# Nanobody substitutions against a Veillonella nucleotidyltransferase domain protein

The target is a nucleotidyltransferase domain protein from unclassified Veillonella.

Target sequence: MKTLDEIRNLIAPVLELYHVKSAYLFGSYARGEATETSDVDLFVVFDNDSISLFEVGGLLETLKEVLQMDVDLLTDGNKLTKRFQENLYRDMIHIYGDIYGEQRYIS

Starting nanobody, numbered sequentially like the target: QVQLQESGGGLVQSGGSLRLSCAASRNISSFGYLGWYRQAPGNQRELVASIFSGGTIIYVDSVKGRFTISRDIAENTVYLQMNSLNPEDTAVYYCKGIIRGSSGPTHYWGKGTQVTVSS

The predicted pose of the binder on its target:
């Protein structure tokens, strides 16, 4: 099990390599309920809408490798149930990049 | 065309050392990421060590304190110094690089070099 600071430090160079604009933890790590078997749940925002599934797959693979943990990667909140979206936006913790860009996608 | 070529593998006794080299066909400073991976028979390929262009270095827990990744820009080469080798380190070792181009990151793999550690 890793601390929030350990997660931030490990993922930052990966997020920079993939030009992630901002990233947020959600799920058990964001709620302070994580255990040694918990996934790291990440919501990431890119600068533009043309990010390919190939790029997302490469990002996910590299994150799993550097964290040595399971990672759930969320890139599109619009396909989630309304209840999940409400919980996500209420509980998520900013961990990387530009907060201003996050508000544009939420509102 | 981008090519990565590993060398320095071989047979070594437990407790011994090897240094692997990965020569790049492009200026090594153009890689945002360079890493060493390994794959033992019957296993998935796994990260061993990586270095990002900004200088950040990451090691997996099983090799911390024993392995050192480094790069030499003048020789256009990334290295993996492996000390205190044990039979569980036996694998094909691969070099990986990532170059971010105009259409996003592109991943490049070497052919691999065999490392065999005898007991």
């Amino acid at each position: 099990m890793k601390t929030l600071d350990e997660i931030r430090n490990l993922i930052a160079p990966v997020l920079e390599l993939y030009h992630v604009k901002s990233a947020y933890l959600f799920g058990s790590y964001a709620r302070g309920e994580a255990t040694e078997t918990s996934d790291v749940d990440l919501f990431v925002v890119f600068d533009n809408d043309s990010i390919s599934l190939f790029e997302v797959g490469g990002l996910l693979e590299t994150l799993k490798e550097v964290l040595q943990m399971d990672v759930d990667l969320l890139t599109d909140g619009n396909k989630l149930t309304k209840r999940f979206q409400e919980n996500l936006y209420r509980d998520m913790i900013h961990i990387y990049g530009d907060i201003y860009g996050e508000q544009r996608y939420i509102s | 065309q981008v090519q990565l070529q590993e060398s320095g593998g071989g047979l070594v006794q437990s407790g011994g050392s090897l240094r692997l080299s990965c020569a790049a066909s492009r200026n090594i400073s153009s890689f945002g990421y360079l890493g060493w991976y390994r794959q033992a028979p019957g296993n998935q390929r796994e990260l061993v060590a990586s270095i990002f262009s900004g200088g950040t270095i990451i090691y997996v827990d099983s090799v911390k304190g024993r392995f050192t990744i480094s790069r030499d820009i003048a020789e256009n080469t990334v290295y993996l110094q492996m000390n205190s080798l044990n039979p569980e380190d036996t694998a094909v070792y691969y070099c990986k690089g990532i170059i971010r181009g105009s259409s996003g990151p592109t991943h490049y793999w070497g052919k691999g070099t065999q490392v065999t550690v005898s007991s």

All structures and binding effects here are predictions from computed models, not measurements.

## I98F + G104S

Q: How does the starting binder, the initial reference, respond to phenylalanine and serine in CDR3?

A: The modelled interface deteriorates sharply. Binder Ile98 originally rests against target Leu17, and binder Gly104 grazes target Glu55. The candidate has no reliable placement, so contacts cannot show which substitution is responsible.

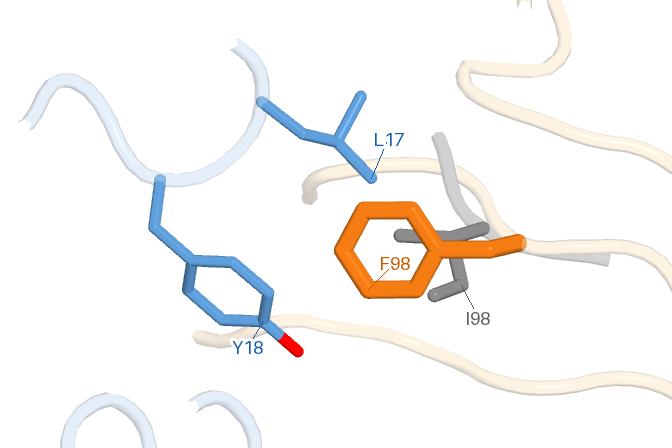
I98F near target Leu17 and Tyr18, with the old side chain gray, the new one orange and target residues blue. Each close-up shows one of several predicted models, with close polar atoms joined by dashes; the text counts only contacts that most of the models share.

## F52W + P105L

Q: What follows from tryptophan in CDR2 and leucine in CDR3?

A: The modelled interface holds about level, so the reference stays. Binder Trp52 keeps phenylalanine's contacts with target Pro13 and Val14 and adds Leu17 and Thr62. Where proline lay against target Tyr18 and Glu55, binder Leu105 meets Leu17 and Tyr18 and hydrogen-bonds to Glu55 through its backbone. Binder Arg100 gains a hydrogen bond to target Leu17's backbone, while binder His107 loses one to target Tyr18. Gains and costs may cancel.

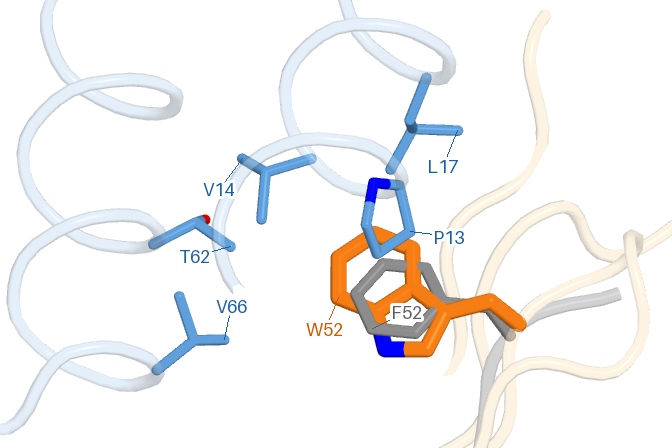
F52W with target Pro13, Val14, Leu17, Thr62 and Val66.

## T56D + S103D

Q: What do aspartates in CDR2 and CDR3 do?

A: They leave the modelled interface essentially unchanged and are not kept. Like the residues they replace, binder Asp56 touches target Pro13 and binder Asp103 skims target Glu55. A new salt bridge between binder Lys96 and target Glu65 brings no evident net benefit.

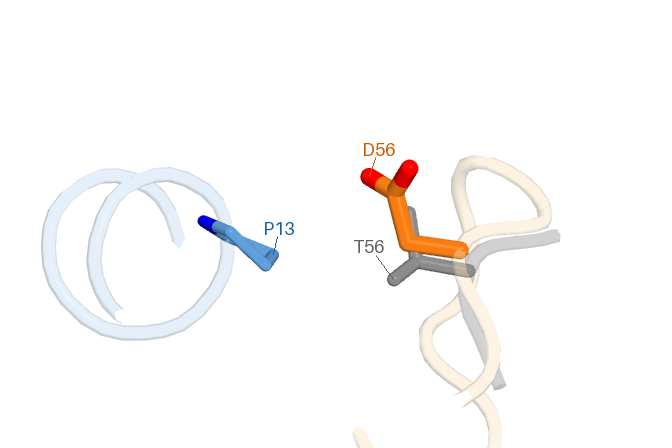
T56D beside target Pro13.

## Y33N + R100Q

Q: How do amide side chains fare in CDR1 and CDR3?

A: A large deterioration of the modelled interface follows. In the reference, binder Tyr33 brushes target Leu17 and Glu65, while binder Arg100 lies against target His19, a loop residue, and hydrogen-bonds to it. Losing the ring or arginine's reach could explain why no dependable pose emerges.

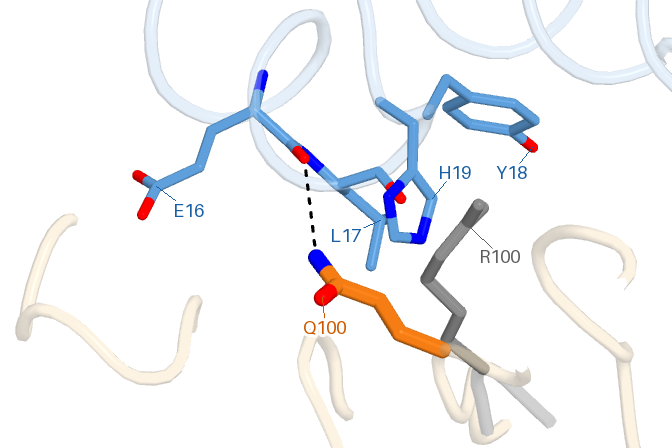
R100Q near target Glu16, Leu17, Tyr18 and His19.

## F52Q + H107F

Q: What happens with glutamine in CDR2 and phenylalanine in CDR3?

A: The modelled interface deteriorates greatly, and the candidate's position is uncertain. Glutamine is probably too polar to replace binder Phe52 on the helix bearing target Pro13 and Val14. Phenylalanine also cannot make binder His107's hydrogen bond to target Tyr18.

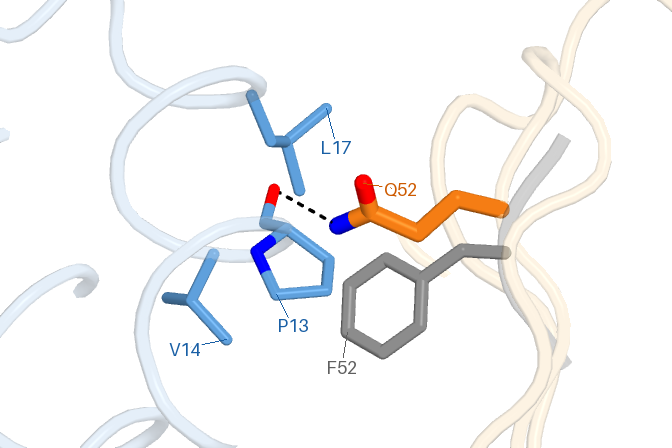
F52Q near target Pro13, Val14 and Leu17.

## R100G + G104V

Q: What if CDR3 loses one side chain and gains another?

A: The modelled interface deteriorates. Binder Val104 settles against target Phe54 and Glu55, where glycine made only a glancing contact with Glu55. However, binder Gly100 has no consistent partner, and losing arginine's hold on target His19 may outweigh that gain.

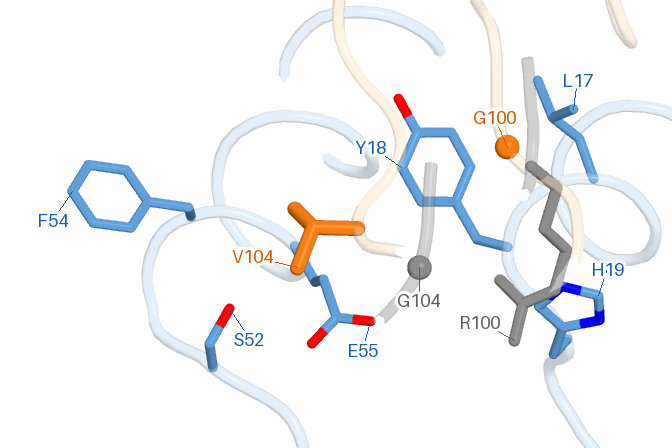
R100G + G104V with target His19, Phe54 and Glu55.

## F52N + I58R

Q: How does CDR2 respond to asparagine and arginine?

A: The modelled interface deteriorates heavily, leaving no convincing pose. In the reference, binder Phe52 covers target Pro13 and Val14, and binder Ile58 covers target Leu10 and Val66. These nonpolar helix residues probably offer polar replacements little in return for shedding water.

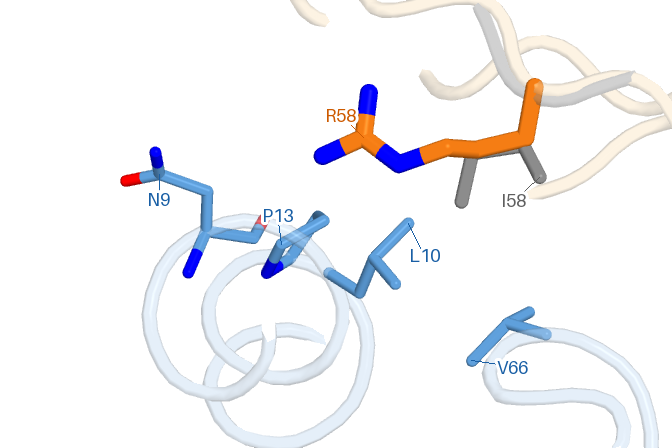
I58R, overlaid on the reference pose, near target Leu10, Pro13 and Val66.

## F52E + R100S

Q: What comes of glutamate in CDR2 and serine in CDR3?

A: The result is a severe deterioration of the modelled interface. No trustworthy arrangement emerges, but a charge probably suits target Pro13 and Val14 less than phenylalanine does, and serine may be too short to reach target His19 as arginine did.

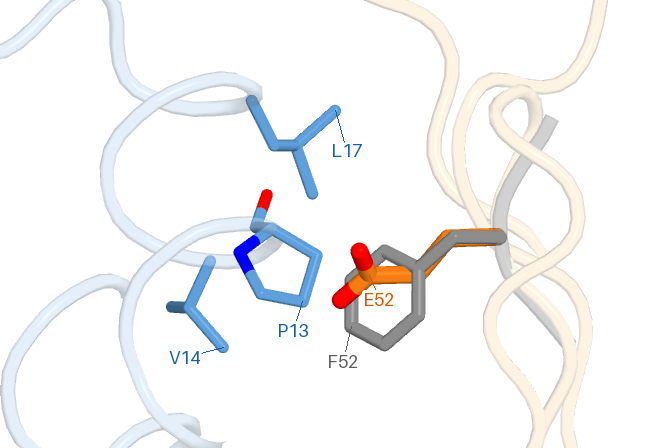
F52E, overlaid on the reference pose, near target Pro13, Val14 and Leu17.

## Y33R + F52L

Q: How do arginine and leucine compare with aromatics in CDR1 and CDR2?

A: With them, the modelled interface deteriorates steeply. The candidate cannot be placed with confidence. Leucine is nonpolar but may cover target Pro13 and Val14 less well than a ring, while binder Arg33 would bring charge near target Leu17.

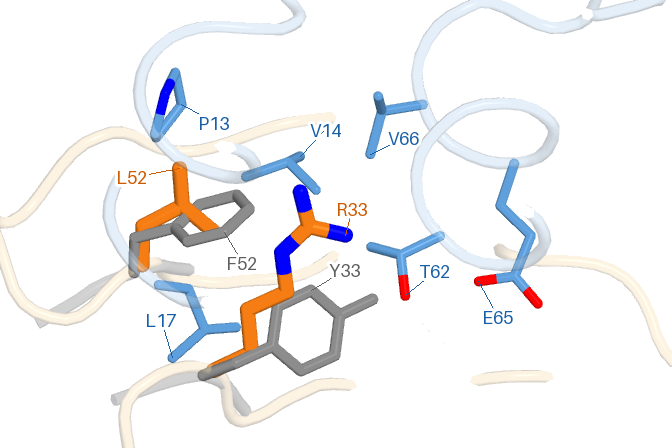
Y33R + F52L, overlaid on the reference pose, near target Pro13, Val14, Leu17 and Glu65.

## T56V + P105L

Q: What does valine in CDR2 do alongside leucine in CDR3?

A: The modelled interface improves greatly, and this candidate becomes the reference. Binder Val56 keeps threonine's contact with target Pro13. Binder Leu105 again meets target Leu17 and Tyr18 and hydrogen-bonds to Glu55, plausibly through the backbone NH that proline lacks.

Binder Tyr33 and Phe52 now press on target Leu17 as binder Ile98 loosens from it, and binder Arg100 hydrogen-bonds to its backbone. Better enclosure of this leucine may explain the gain, though neither substitution is tested alone.

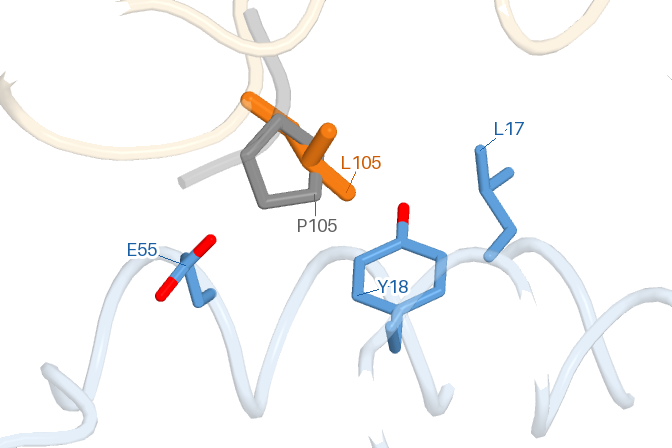
P105L with target Leu17, Tyr18 and Glu55.

## F52M + I58M

Q: How does the new reference respond to two methionines in CDR2?

A: Its modelled interface deteriorates sharply. Binder Met52 keeps target Pro13 but trades Val14 and Leu17 for Val66. Binder Met58 retains target Leu10 and Val66 and adds Gln68. Binder Tyr33 leaves target Leu17, and a salt bridge between binder Arg100 and target Glu55 disappears. Nonpolar character alone seems insufficient without the matching shape.

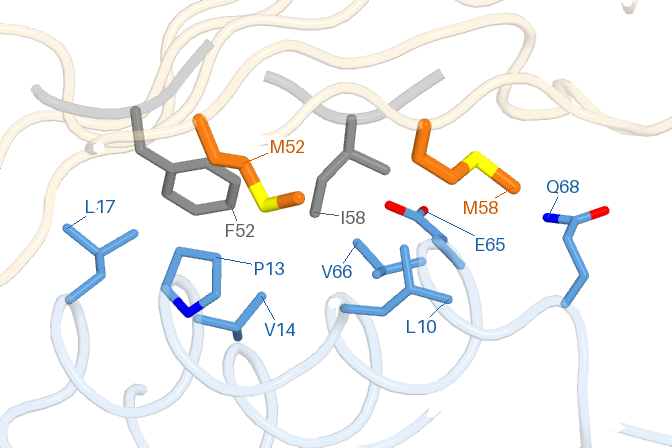
F52M + I58M with target Leu10, Pro13, Val14, Leu17, Val66 and Gln68.

## V56T + I98M

Q: What happens when threonine returns to CDR2 and methionine enters CDR3?

A: The modelled interface improves, making this the reference. Binder Thr56 touches target Pro13 as valine did. Binder Met98 keeps isoleucine's light contact with target Leu17 and Tyr18 and just reaches Thr62. Such small contact changes do not explain the gain.

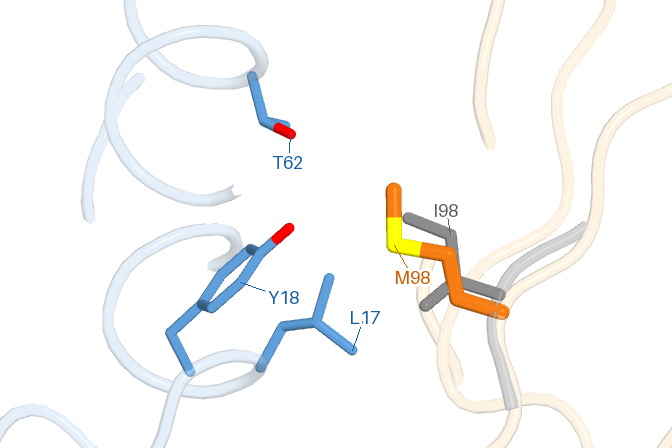
I98M near target Leu17, Tyr18 and Thr62.

## R100T + G104Q

Q: What do threonine and glutamine do in CDR3?

A: The modelled interface deteriorates. Binder Arg100 engages three target residues in the reference: Leu17 by a hydrogen bond to its backbone, His19 by packing and Glu55 by a salt bridge. Threonine only grazes His19. Binder Gln104 contacts target Glu55 more fully than glycine, apparently without compensating.

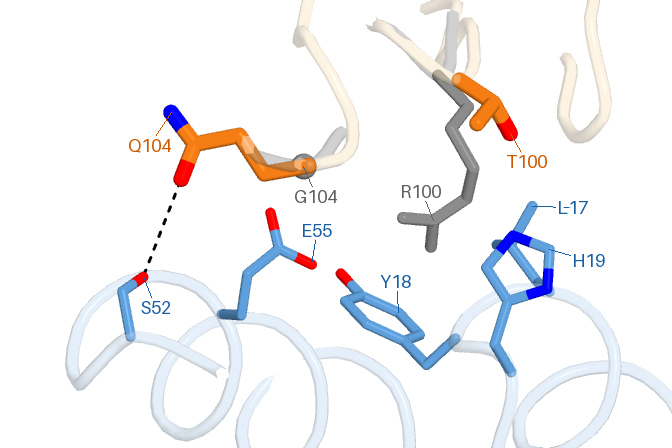
R100T + G104Q with target Leu17, His19 and Glu55.

## F52S + L105E

Q: How does a candidate with serine in CDR2 and glutamate in CDR3 fare?

A: Its modelled interface deteriorates drastically, with no credible pose. Both substitutions remove nonpolar side chains from target Leu17, and binder Glu105 might also be repelled by target Glu55.

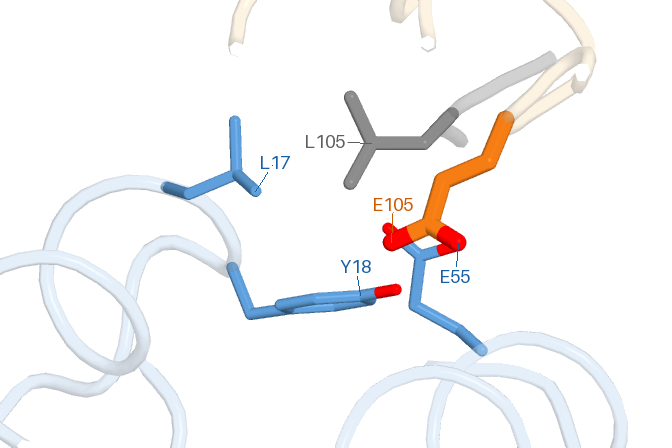
L105E, overlaid on the reference pose, near target Leu17, Tyr18 and Glu55.

## Y33K + L105A

Q: What follows from lysine in CDR1 and alanine in CDR3?

A: A large deterioration of the modelled interface results, and the placement becomes unreliable. Binder Tyr33 and Leu105 both cover target Leu17 in the reference. Charged lysine and small alanine probably cannot do the same, although alanine keeps a backbone NH.

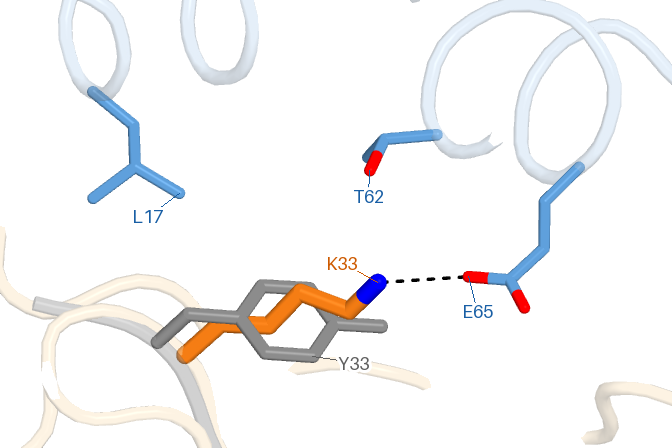
Y33K near target Leu17, Thr62 and Glu65.

## Y33L + I58D

Q: What about leucine in CDR1 with aspartate in CDR2?

A: The modelled interface deteriorates greatly. Binder Leu33 preserves tyrosine's contact with target Leu17, but binder Asp58 only skims target Leu10 and Val66, where isoleucine fitted closely. A charge facing this nonpolar pair is the likelier cause.

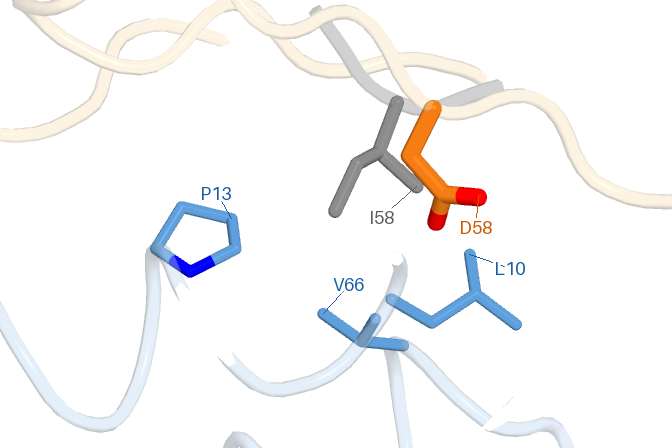
I58D with target Leu10, Pro13 and Val66.

## F52I + L105F

Q: What if the ring sits at binder position 105 instead of 52?

A: The modelled interface deteriorates markedly, and the binder shifts. Binder Ile52 keeps target Pro13 but exchanges Val14 and Leu17 for Glu16. Binder Phe105 still meets target Leu17 and Tyr18, without the hydrogen bond to Glu55. Binder Ile58 leaves target Val66, and framework Leu47 and Val60 lose target Glu65 and Gln68, respectively. New polar contacts with target Glu16 and Glu65 apparently fail to compensate.

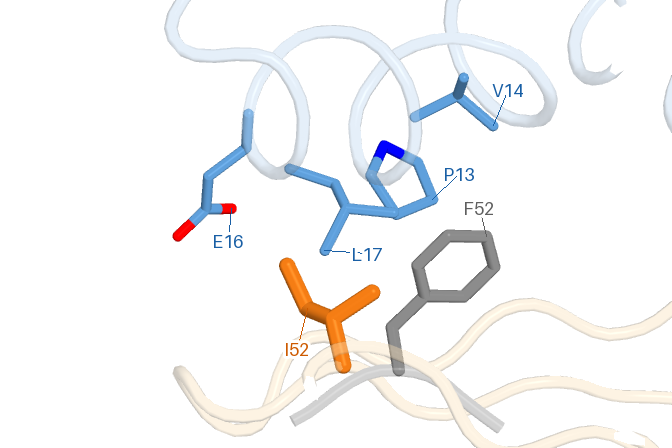
F52I with target Pro13, Val14, Glu16 and Leu17.

## G55D + L105P

Q: What happens with aspartate in CDR2 and proline restored in CDR3?

A: The modelled interface deteriorates sharply. Neither glycine nor aspartate at binder position 55 consistently contacts the target. Binder Pro105 rests on target Glu55 but loses leucine's hydrogen bond and its contacts with target Leu17 and Tyr18. This supports a role for Leu105, although Asp55 could disturb its own loop.

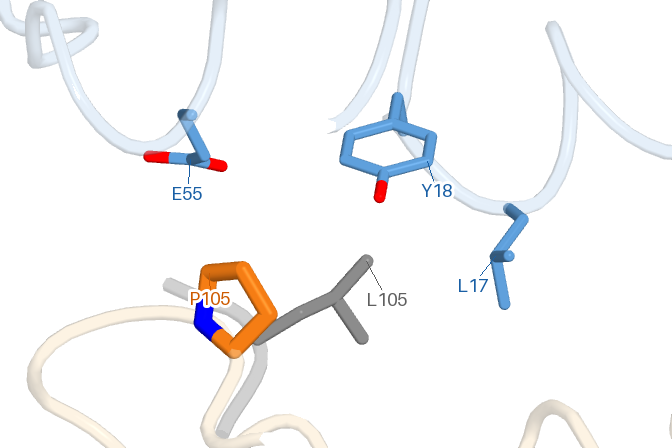
L105P with target Leu17, Tyr18 and Glu55.

## The final design

The best design is the V56T + I98M candidate, which differs from the start by I98M + P105L. Its modelled interface is greatly improved and confidently predicted.

Final sequence: QVQLQESGGGLVQSGGSLRLSCAASRNISSFGYLGWYRQAPGNQRELVASIFSGGTIIYVDSVKGRFTISRDIAENTVYLQMNSLNPEDTAVYYCKGMIRGSSGLTHYWGKGTQVTVSS

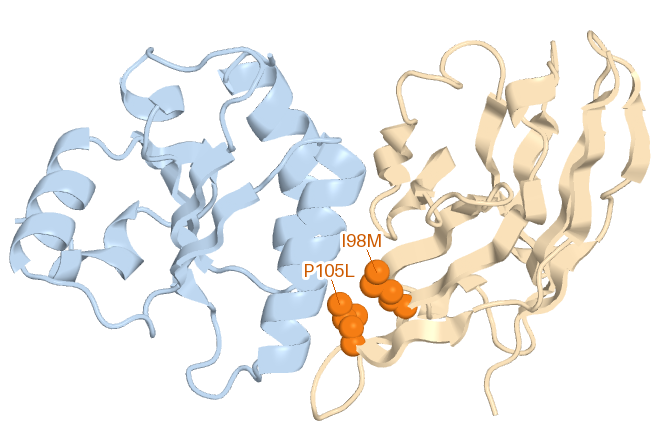
The final complex, with the target pale blue, the binder pale orange and side chains that differ from the start as orange spheres.

## What this target wants from a binder

The predictions favor close nonpolar cover of the target's helices: binder Phe52 over Pro13, Val14 and Leu17, binder Ile58 over Leu10 and Val66, and binder Tyr33 on Leu17. At binder position 105 they favor leucine, which covers target Leu17 and Tyr18 while its backbone hydrogen-bonds to Glu55. Binder position 100 suits a long, positive arginine linking target Leu17, His19 and Glu55.

The framework contributes too. Binder Tyr37 hydrogen-bonds to target Glu65, binder Leu47 rests on target Glu65 and Val66, and binder Val60 and Asp61 meet target Gln68. Binder position 56 appears permissive, and methionine is accommodated at 98.

The predictions disfavor charged or small polar residues at binder positions 33, 52 and 58, non-aromatic residues at 52, shorter side chains at 100, and proline at 105. Because every candidate pairs two substitutions, each single-position preference remains an inference.